# Fitting a nanobody to a CENP-V/GFA domain

The site on this CENP-V/GFA domain-containing protein from Dothideomycetes poses a mixed chemical problem. Its strands and loops place nonpolar side chains among lysines and carboxylates, so a binder has to cover greasy patches while leaving nearby charges paired or solvated. The binder here is a nanobody (VHH). None of its variants has been made or assayed, and all structures and binding effects are predictions.

Target sequence: MAAPIIIKGRCACGEVTFQSSGFPQHLDFCYCTTCQQVTGAPFGAWTGIKRDTIVWEGPTAKYRVSNIATRSLCVQCGGTLVIQYDCYPNKTHVAAGTITKGSELLPKVGMHIFVKSKPAWYSIPDDGLPRYEEFDEEFLGVLKRYSAQMGRNDPAYEAPSEGNSHESITNS

Starting nanobody: EVQLVESGGGLVQAGGSLRLFCAASGFTVSSYWMAWLRQAPGKRREWVALITTDGSTKYADSVKDRFTISRDNAKNTVSLQMNSLKPEDTAIYFCARIGDYEIDLWGQGTQVTVSS

Structure prediction before any mutation:
Amino acid sequence: MAAPIIIKGRCACGEVTFQSSGFPQHLDFCYCTTCQQVTGAPFGAWTGIKRDTIVWEGPTAKYRVSNIATRSLCVQCGGTLVIQYDCYPNKTHVAAGTITKGSELLPKVGMHIFVKSKPAWYSIPDDGLPRYEEFDEEFLGVLKRYSAQMGRNDPAYEAPSEGNSHESITNS
Amino acid sequence: EVQLVESGGGLVQAGGSLRLFCAASGFTVSSYWMAWLRQAPGKRREWVALITTDGSTKYADSVKDRFTISRDNAKNTVSLQMNSLKPEDTAIYFCARIGDYEIDLWGQGTQVTVSS
Repeated sequence: MAAPIIIKGRCACGEVTFQSSGFPQHLDFCYCTTCQQVTGAPFGAWTGIKRDTIVWEGPTAKYRVSNIATRSLCVQCGGTLVIQYDCYPNKTHVAAGTITKGSELLPKVGMHIFVKSKPAWYSIPDDGLPRYEEFDEEFLGVLKRYSAQMGRNDPAYEAPSEGNSHESITNS
Repeated sequence: EVQLVESGGGLVQAGGSLRLFCAASGFTVSSYWMAWLRQAPGKRREWVALITTDGSTKYADSVKDRFTISRDNAKNTVSLQMNSLKPEDTAIYFCARIGDYEIDLWGQGTQVTVSS
């Protein structure tokens, strides 16, 4: 039986669309410098969706500016779409602002990460939520286990800009 | 084991009310996000209402302010109070459990028919 369409989304120009039968169960704000630069805002708002429930259509470009994640955007309008972490292959982090159907299903924000990089011109509301200097402890545990399996010692995350190259889009 | 059984469906006139029940066995409903979905004739299933582990509720725009999802932890049930029913609410209603970001358990469904 065909799974129900729970959420739909698109980039600003509409050339990239997606739909999913997954239920996003977490929403986080990331204040890292890369998230600021790719969104033009003080943070990126990301919700995890089970990867195998998402169907993408349209022209996307994938790129890497760190050694832990691949990001994607719409080639037509440049709209930010996805962070795909190497250590979390079964979850795709989708930019929450791209969701057009089912946005009311999104949970409230659950935490703020990379607050050490928060821009001085923005103040995080006093919402009682956890704030992490970098990644939260659960993610760090996953990352460390993944890095040990791959023979890496200490995979640091902060988006180094020099020497990185952008890659052409592939649907995956 | 693990299963969901819906009840409370039936025929009701437009403007009327109906309450659906979903009994769970083999697991504790408060440990999962639980949802009601519906399938109208000739249409794809669509979600209707959601209750999270911490008790927060969400509703599809088409039913907001008319439907209320609730959970009874002592009876291990989820229910859907449906008020101000319209003919377009006619559908088979399904209870569903959400595990690991997707539905992993469905009930058999219960028919709701709203006559004009």

Residues are numbered sequentially along each chain, without an antibody numbering scheme, and belong to the binder unless labelled as the target's. At the start, CDR3 lies against target F23, P24, Q25 and K50, CDR2 meets target L105 and L106, and the framework contacts the target's N-terminal segment. Each trial makes one substitution in the reference, meaning the best design so far, and is judged against it.

## 1. Y101→W

With Y101→W in CDR3, predicted affinity rises. The tyrosine makes a backbone-to-backbone hydrogen bond with target F23, rests against target P24, Q25, G48 and K91, and hydrogen-bonds through its backbone to target Q25. Tryptophan keeps only the bond to target F23 and the packing on target Q25. Elsewhere, W33 leaves target Q25, L50 eases off target L105, and D100 loses its salt bridge to target K91.

The broader indole may cover this loop better, but the thinner set of contacts does not explain the gain. W101 is carried forward in the new reference.

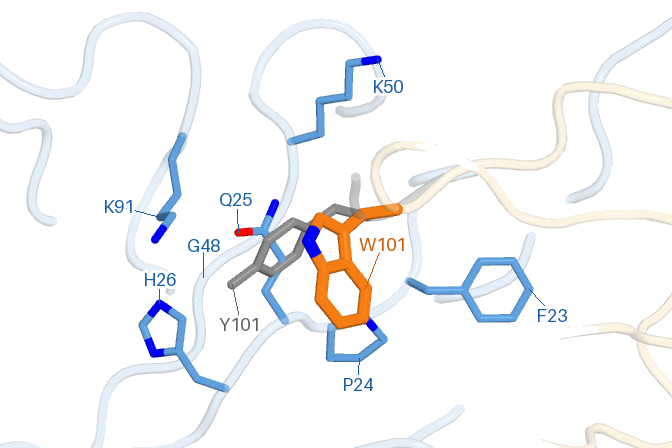
Y101→W is shown with the old side chain in gray, the new one in orange, and target residues including F23, P24 and Q25 in blue. These views use one predicted model apiece and draw its polar contacts as dashes; the description keeps to bonds found in a majority of the models.

## 2. L50→Y

The predicted effect of L50→Y in CDR2 is strongly negative. Leucine only grazes target F23 and L105, yet with tyrosine the model finds no reliable binding arrangement. Light contact need not mean spare room, and a rigid ring may not fit between these nonpolar residues.

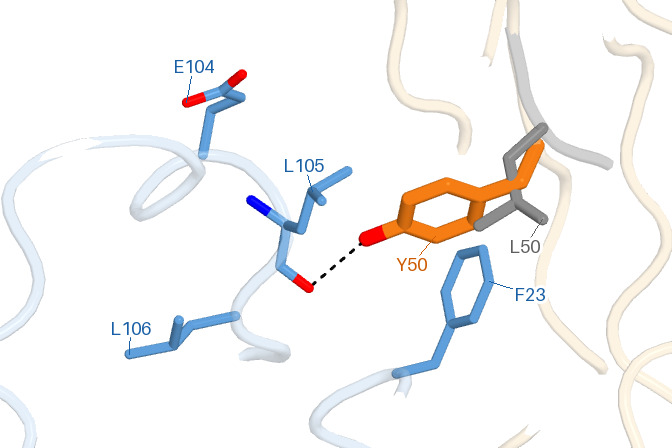
L50→Y is shown with target F23, E104, L105 and L106.

## 3. K58→W

K58→W, also in CDR2, is expected to give a much weaker binder. Lysine lies against target L105 and hydrogen-bonds to the backbone of target L105 and L106. The tryptophan variant cannot be placed with confidence, so its contacts are unknown. One possible cause is that a bulky indole cannot bend around this target loop as lysine can.

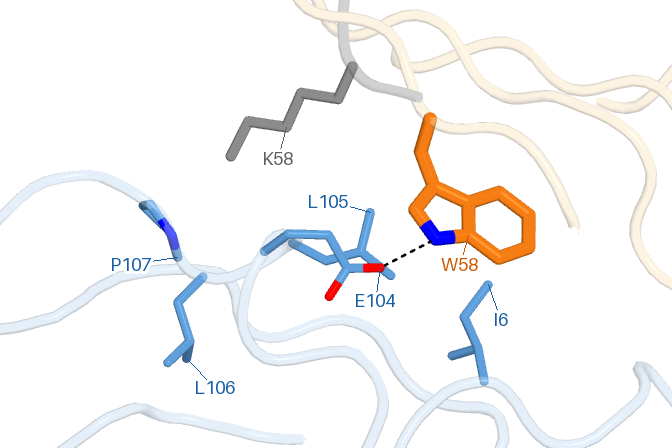
K58→W appears beside target I6 and E104 through P107.

## 4. D100→W

Predicted affinity falls sharply with D100→W in CDR3. Aspartate forms a salt bridge with target K50, whereas tryptophan hardly reaches that lysine. New packing of L50 on target L105, and of W101 on target K50 and K91, does not compensate. The lost charge pair is the likely cost.

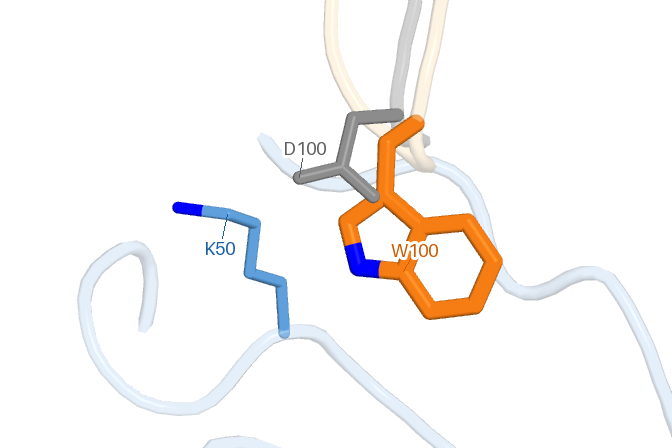
D100→W is drawn next to target K50.

## 5. E102→K

The CDR3 variant E102→K is predicted to bind worse. Glutamate packs against target K50 and T53 and forms a salt bridge with that lysine, although it also sits near the like charge of target D52. Lysine preserves the packing and pairs with target D52 instead, while D100 gains packing on target K50. Reversing the charge thus removes one repulsion, but target K50 appears to be the more valuable partner.

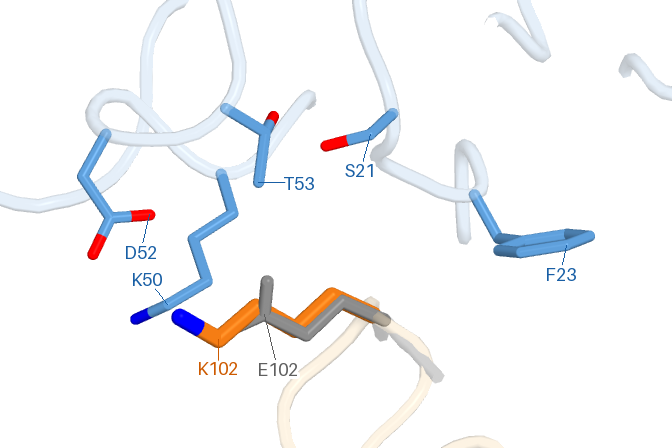
E102→K is shown among target residues including K50, D52 and T53.

## 6. L50→F

L50→F makes the nanobody far less likely to bind, by the model. Leucine's glancing contacts with target F23 and L105 give way to a complex too uncertain to interpret. Because phenylalanine fares like tyrosine, the hydroxyl is unlikely to be the problem, and the size or shape of the ring is the better suspect.

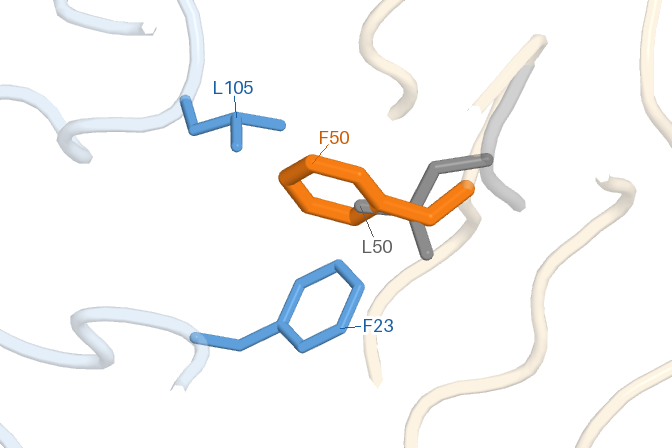
L50→F is drawn with target F23 and L105.

## 7. Y59→W

For Y59→W in CDR2, the predicted effect is negative. Both rings merely brush target E104. Farther away, W33 gains contact with target Q25, and W101 with target H26 and G48. These changes offer no clear reason for the decline.

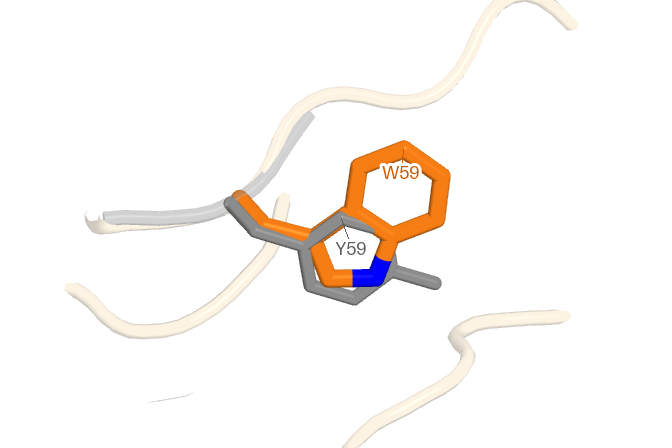
Y59→W is shown with no target residue near enough to be drawn.

## 8. D100→Y

With D100→Y, the design is predicted to bind much worse. Tyrosine does lie against target K50, but it gives up aspartate's salt bridge. W33 gains packing on target Q25, and W101 adds a hydrogen bond to that residue and a contact with target H26. As with tryptophan, a neutral ring seems a poor replacement for a carboxylate facing a lysine.

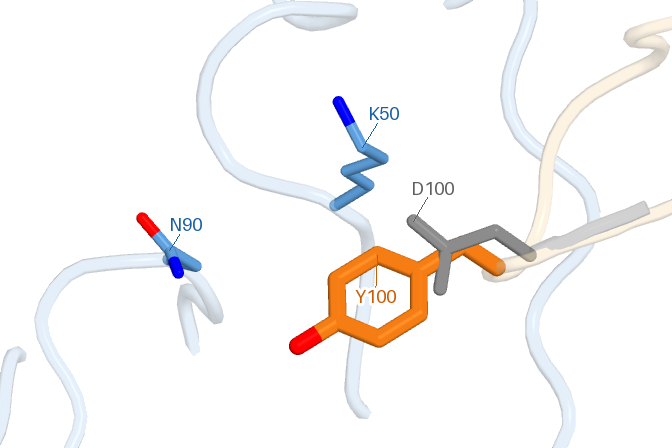
D100→Y appears alongside target K50 and N90.

## 9. E102→D

E102→D brings a large fall in predicted affinity. Aspartate keeps the charge but is one methylene shorter. It still touches target K50, yet loses glutamate's salt bridge and its packing on target T53. D100 also loses its salt bridge to target K50, while W33 settles on target P24 and Q25, and L50 on target L105. Negative charge at this position apparently helps only with enough reach.

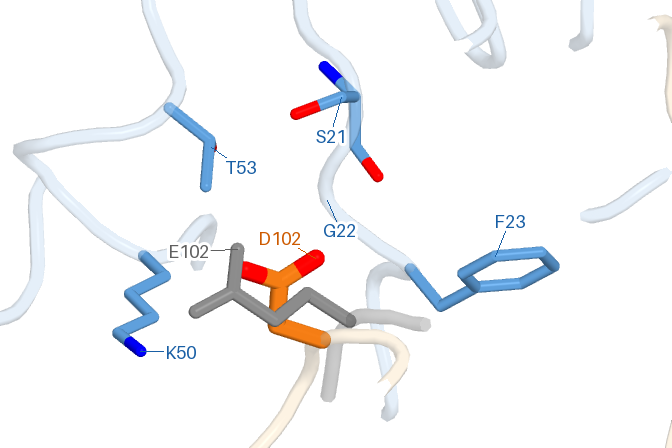
E102→D is shown with target residues including F23, K50 and T53.

## 10. E102→M

The E102→M variant is expected to be a weaker binder. Methionine reproduces glutamate's packing on target K50 and T53 but cannot form its salt bridge, and D100 adds packing on target K50. As with lysine, the penalty is smaller than for aspartate. This suggests that a long, flexible chain supplies part of glutamate's value and the charge adds to it.

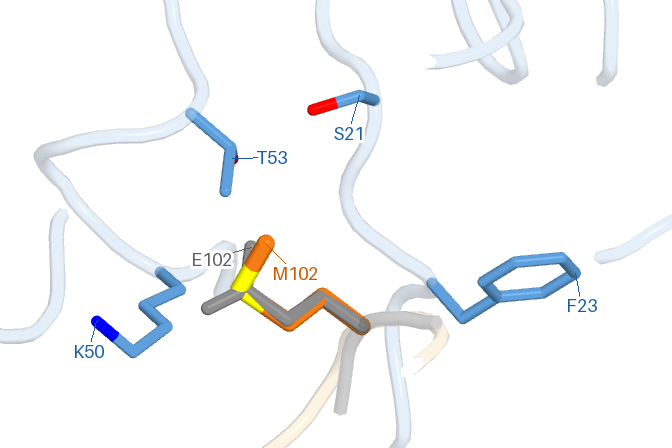
E102→M is drawn near target S21, F23, K50 and T53.

## 11. D100→G

D100→G has a strongly negative predicted effect. Removing the side chain removes the salt bridge with target K50. Glycine instead makes a backbone hydrogen bond to target Q25, and W101 comes to rest on target K50 and K91. Extra loop flexibility may contribute, but the missing carboxylate is what glycine shares with both aromatic replacements.

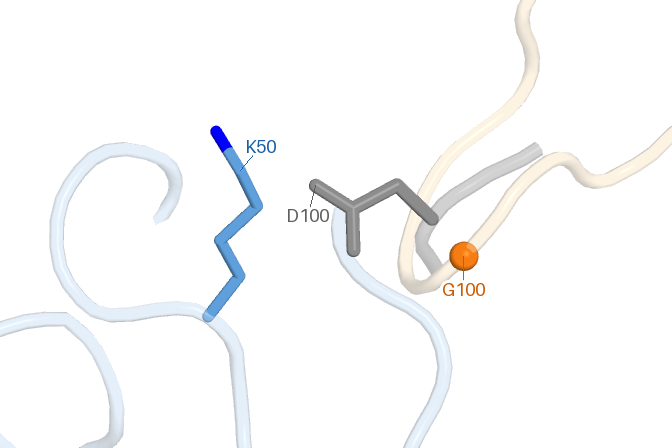
D100→G is shown beside target K50.

## 12. I98→Y

After I98→Y in CDR3, the model rates binding as much less likely. Isoleucine makes a nonpolar contact with the ring of target F23, while the tyrosine variant has no dependable placement on the target. A longer side chain with a polar tip may disrupt a close fit there.

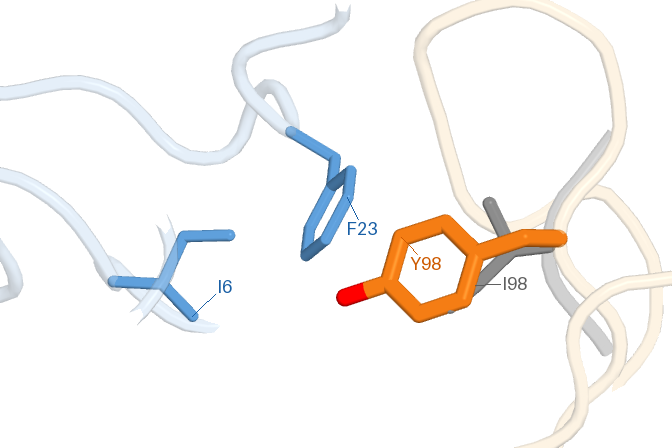
I98→Y appears with target I6 and F23.

## 13. E102→W

Predicted affinity drops steeply with E102→W. Glutamate lies along target K50 and T53, but tryptophan yields no trustworthy complex. Methionine also lacks the charge and costs less, so the indole's bulk and rigidity probably add to the damage.

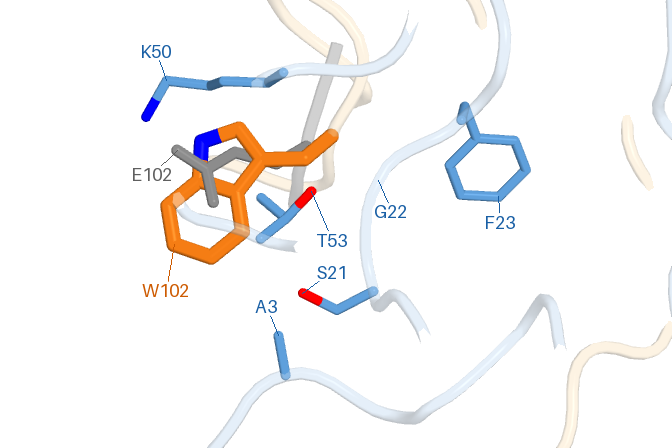
E102→W is drawn among target residues including F23, K50 and T53.

## 14. K58→S

With K58→S, the nanobody is predicted to bind better. Serine gives up lysine's packing and its hydrogen bonds to the backbone of target L105 and L106, and only skims target E104 and L105. The gains appear in the framework. R45 hydrogen-bonds to the backbone of target A2, E46 contacts target I5, and W47 forms a backbone-to-backbone hydrogen bond with target I5, although L37 leaves target P4.

A small residue here may let the framework settle more closely along the target's N-terminal strand. S58 joins W101 in the reference.

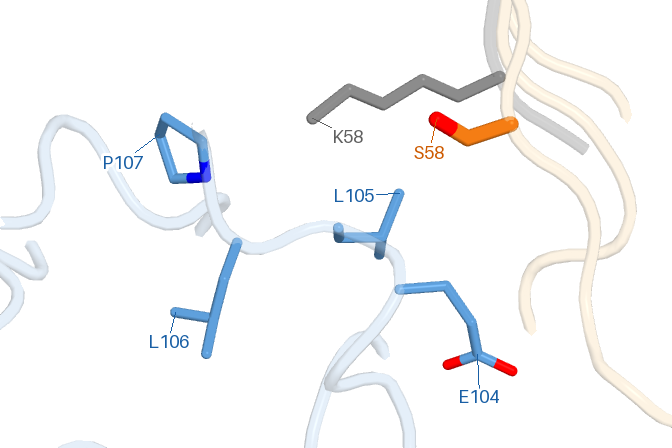
K58→S is shown with target E104, L105, L106 and P107.

## 15. S58→Y

S58→Y is expected to produce a far weaker binder. Where serine sits lightly by target E104 and L105, tyrosine presses on target P107, and the nanobody shifts. W101 gains contact with target K91, but R44 loses its hold on target A3 and I5, and R45 loses a backbone hydrogen bond with target I5. Together with the tryptophan result, this suggests that bulk at position 58 pries the framework off the target.

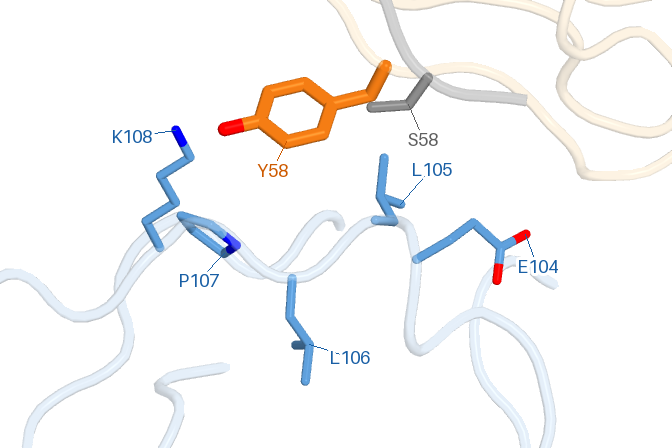
S58→Y appears beside target E104 through K108.

## 16. E102→A

The predicted effect of E102→A is large and negative. Alanine is too short to keep glutamate's packing on target K50 and T53, and it has no charge for the salt bridge. W33, L37 and L50 gain contacts with target Q25, P4 and F23 respectively, but R45, E46 and W47 all lose interactions with target I5. As with aspartate, lack of reach seems costly, and here the disturbance extends to the framework.

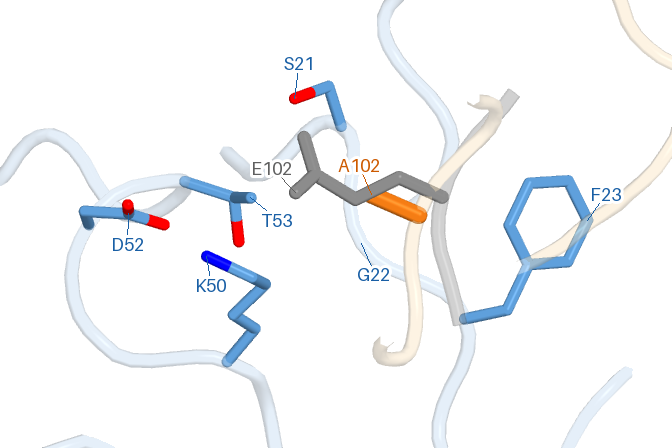
E102→A is drawn with target residues including K50, D52 and T53.

## 17. I98→S

The I98→S variant is predicted to bind far worse. Small, polar serine replaces the hydrocarbon that rests on target F23, and the model settles on no convincing complex. With tyrosine also disfavored, this position appears to need both moderate size and nonpolar character.

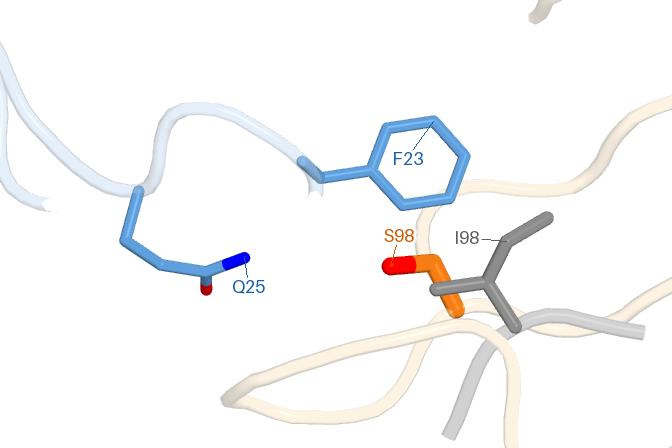
I98→S is shown near target F23 and Q25.

## The resulting design

The best design overall is Y101→W + K58→S. It is predicted to bind much better than the starting nanobody, with moderate confidence in the modelled interface.

Final sequence: EVQLVESGGGLVQAGGSLRLFCAASGFTVSSYWMAWLRQAPGKRREWVALITTDGSTSYADSVKDRFTISRDNAKNTVSLQMNSLKPEDTAIYFCARIGDWEIDLWGQGTQVTVSS

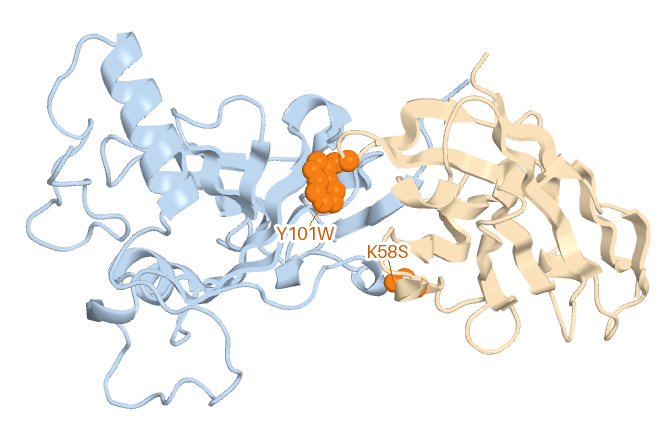
The whole complex shows the target in pale blue and the binder in pale orange, with the substituted side chains S58 and W101 as orange spheres.

## What this target wants from a binder

The predictions favor two acidic CDR3 residues around target K50. Position 100 does best as aspartate, and every neutral replacement tried is heavily penalized. Position 102 does best as glutamate, which combines charge with the length to reach target T53. Long, flexible alternatives cost less there than short or bulky ones, and pairing with target D52 does not repay a charge reversal.

Around target F23, the model favors compact, nonpolar isoleucine at position 98 and prefers tryptophan to tyrosine at position 101, whose backbone bonds to that target residue. Near target L105, it favors leucine at position 50, a small serine at 58 and tyrosine over tryptophan at 59. Aromatic rings at positions 50, 58, 98, 100 and 102 are the clearest things to avoid, since each one tried sharply lowers predicted affinity.

The framework also carries part of the modelled interface, with R44 through W47 along the target's N-terminal segment and W106 on target P4. These residues are not varied, so their best side chains are unknown, but the predictions favor CDR choices that preserve their backbone pairing with target I5.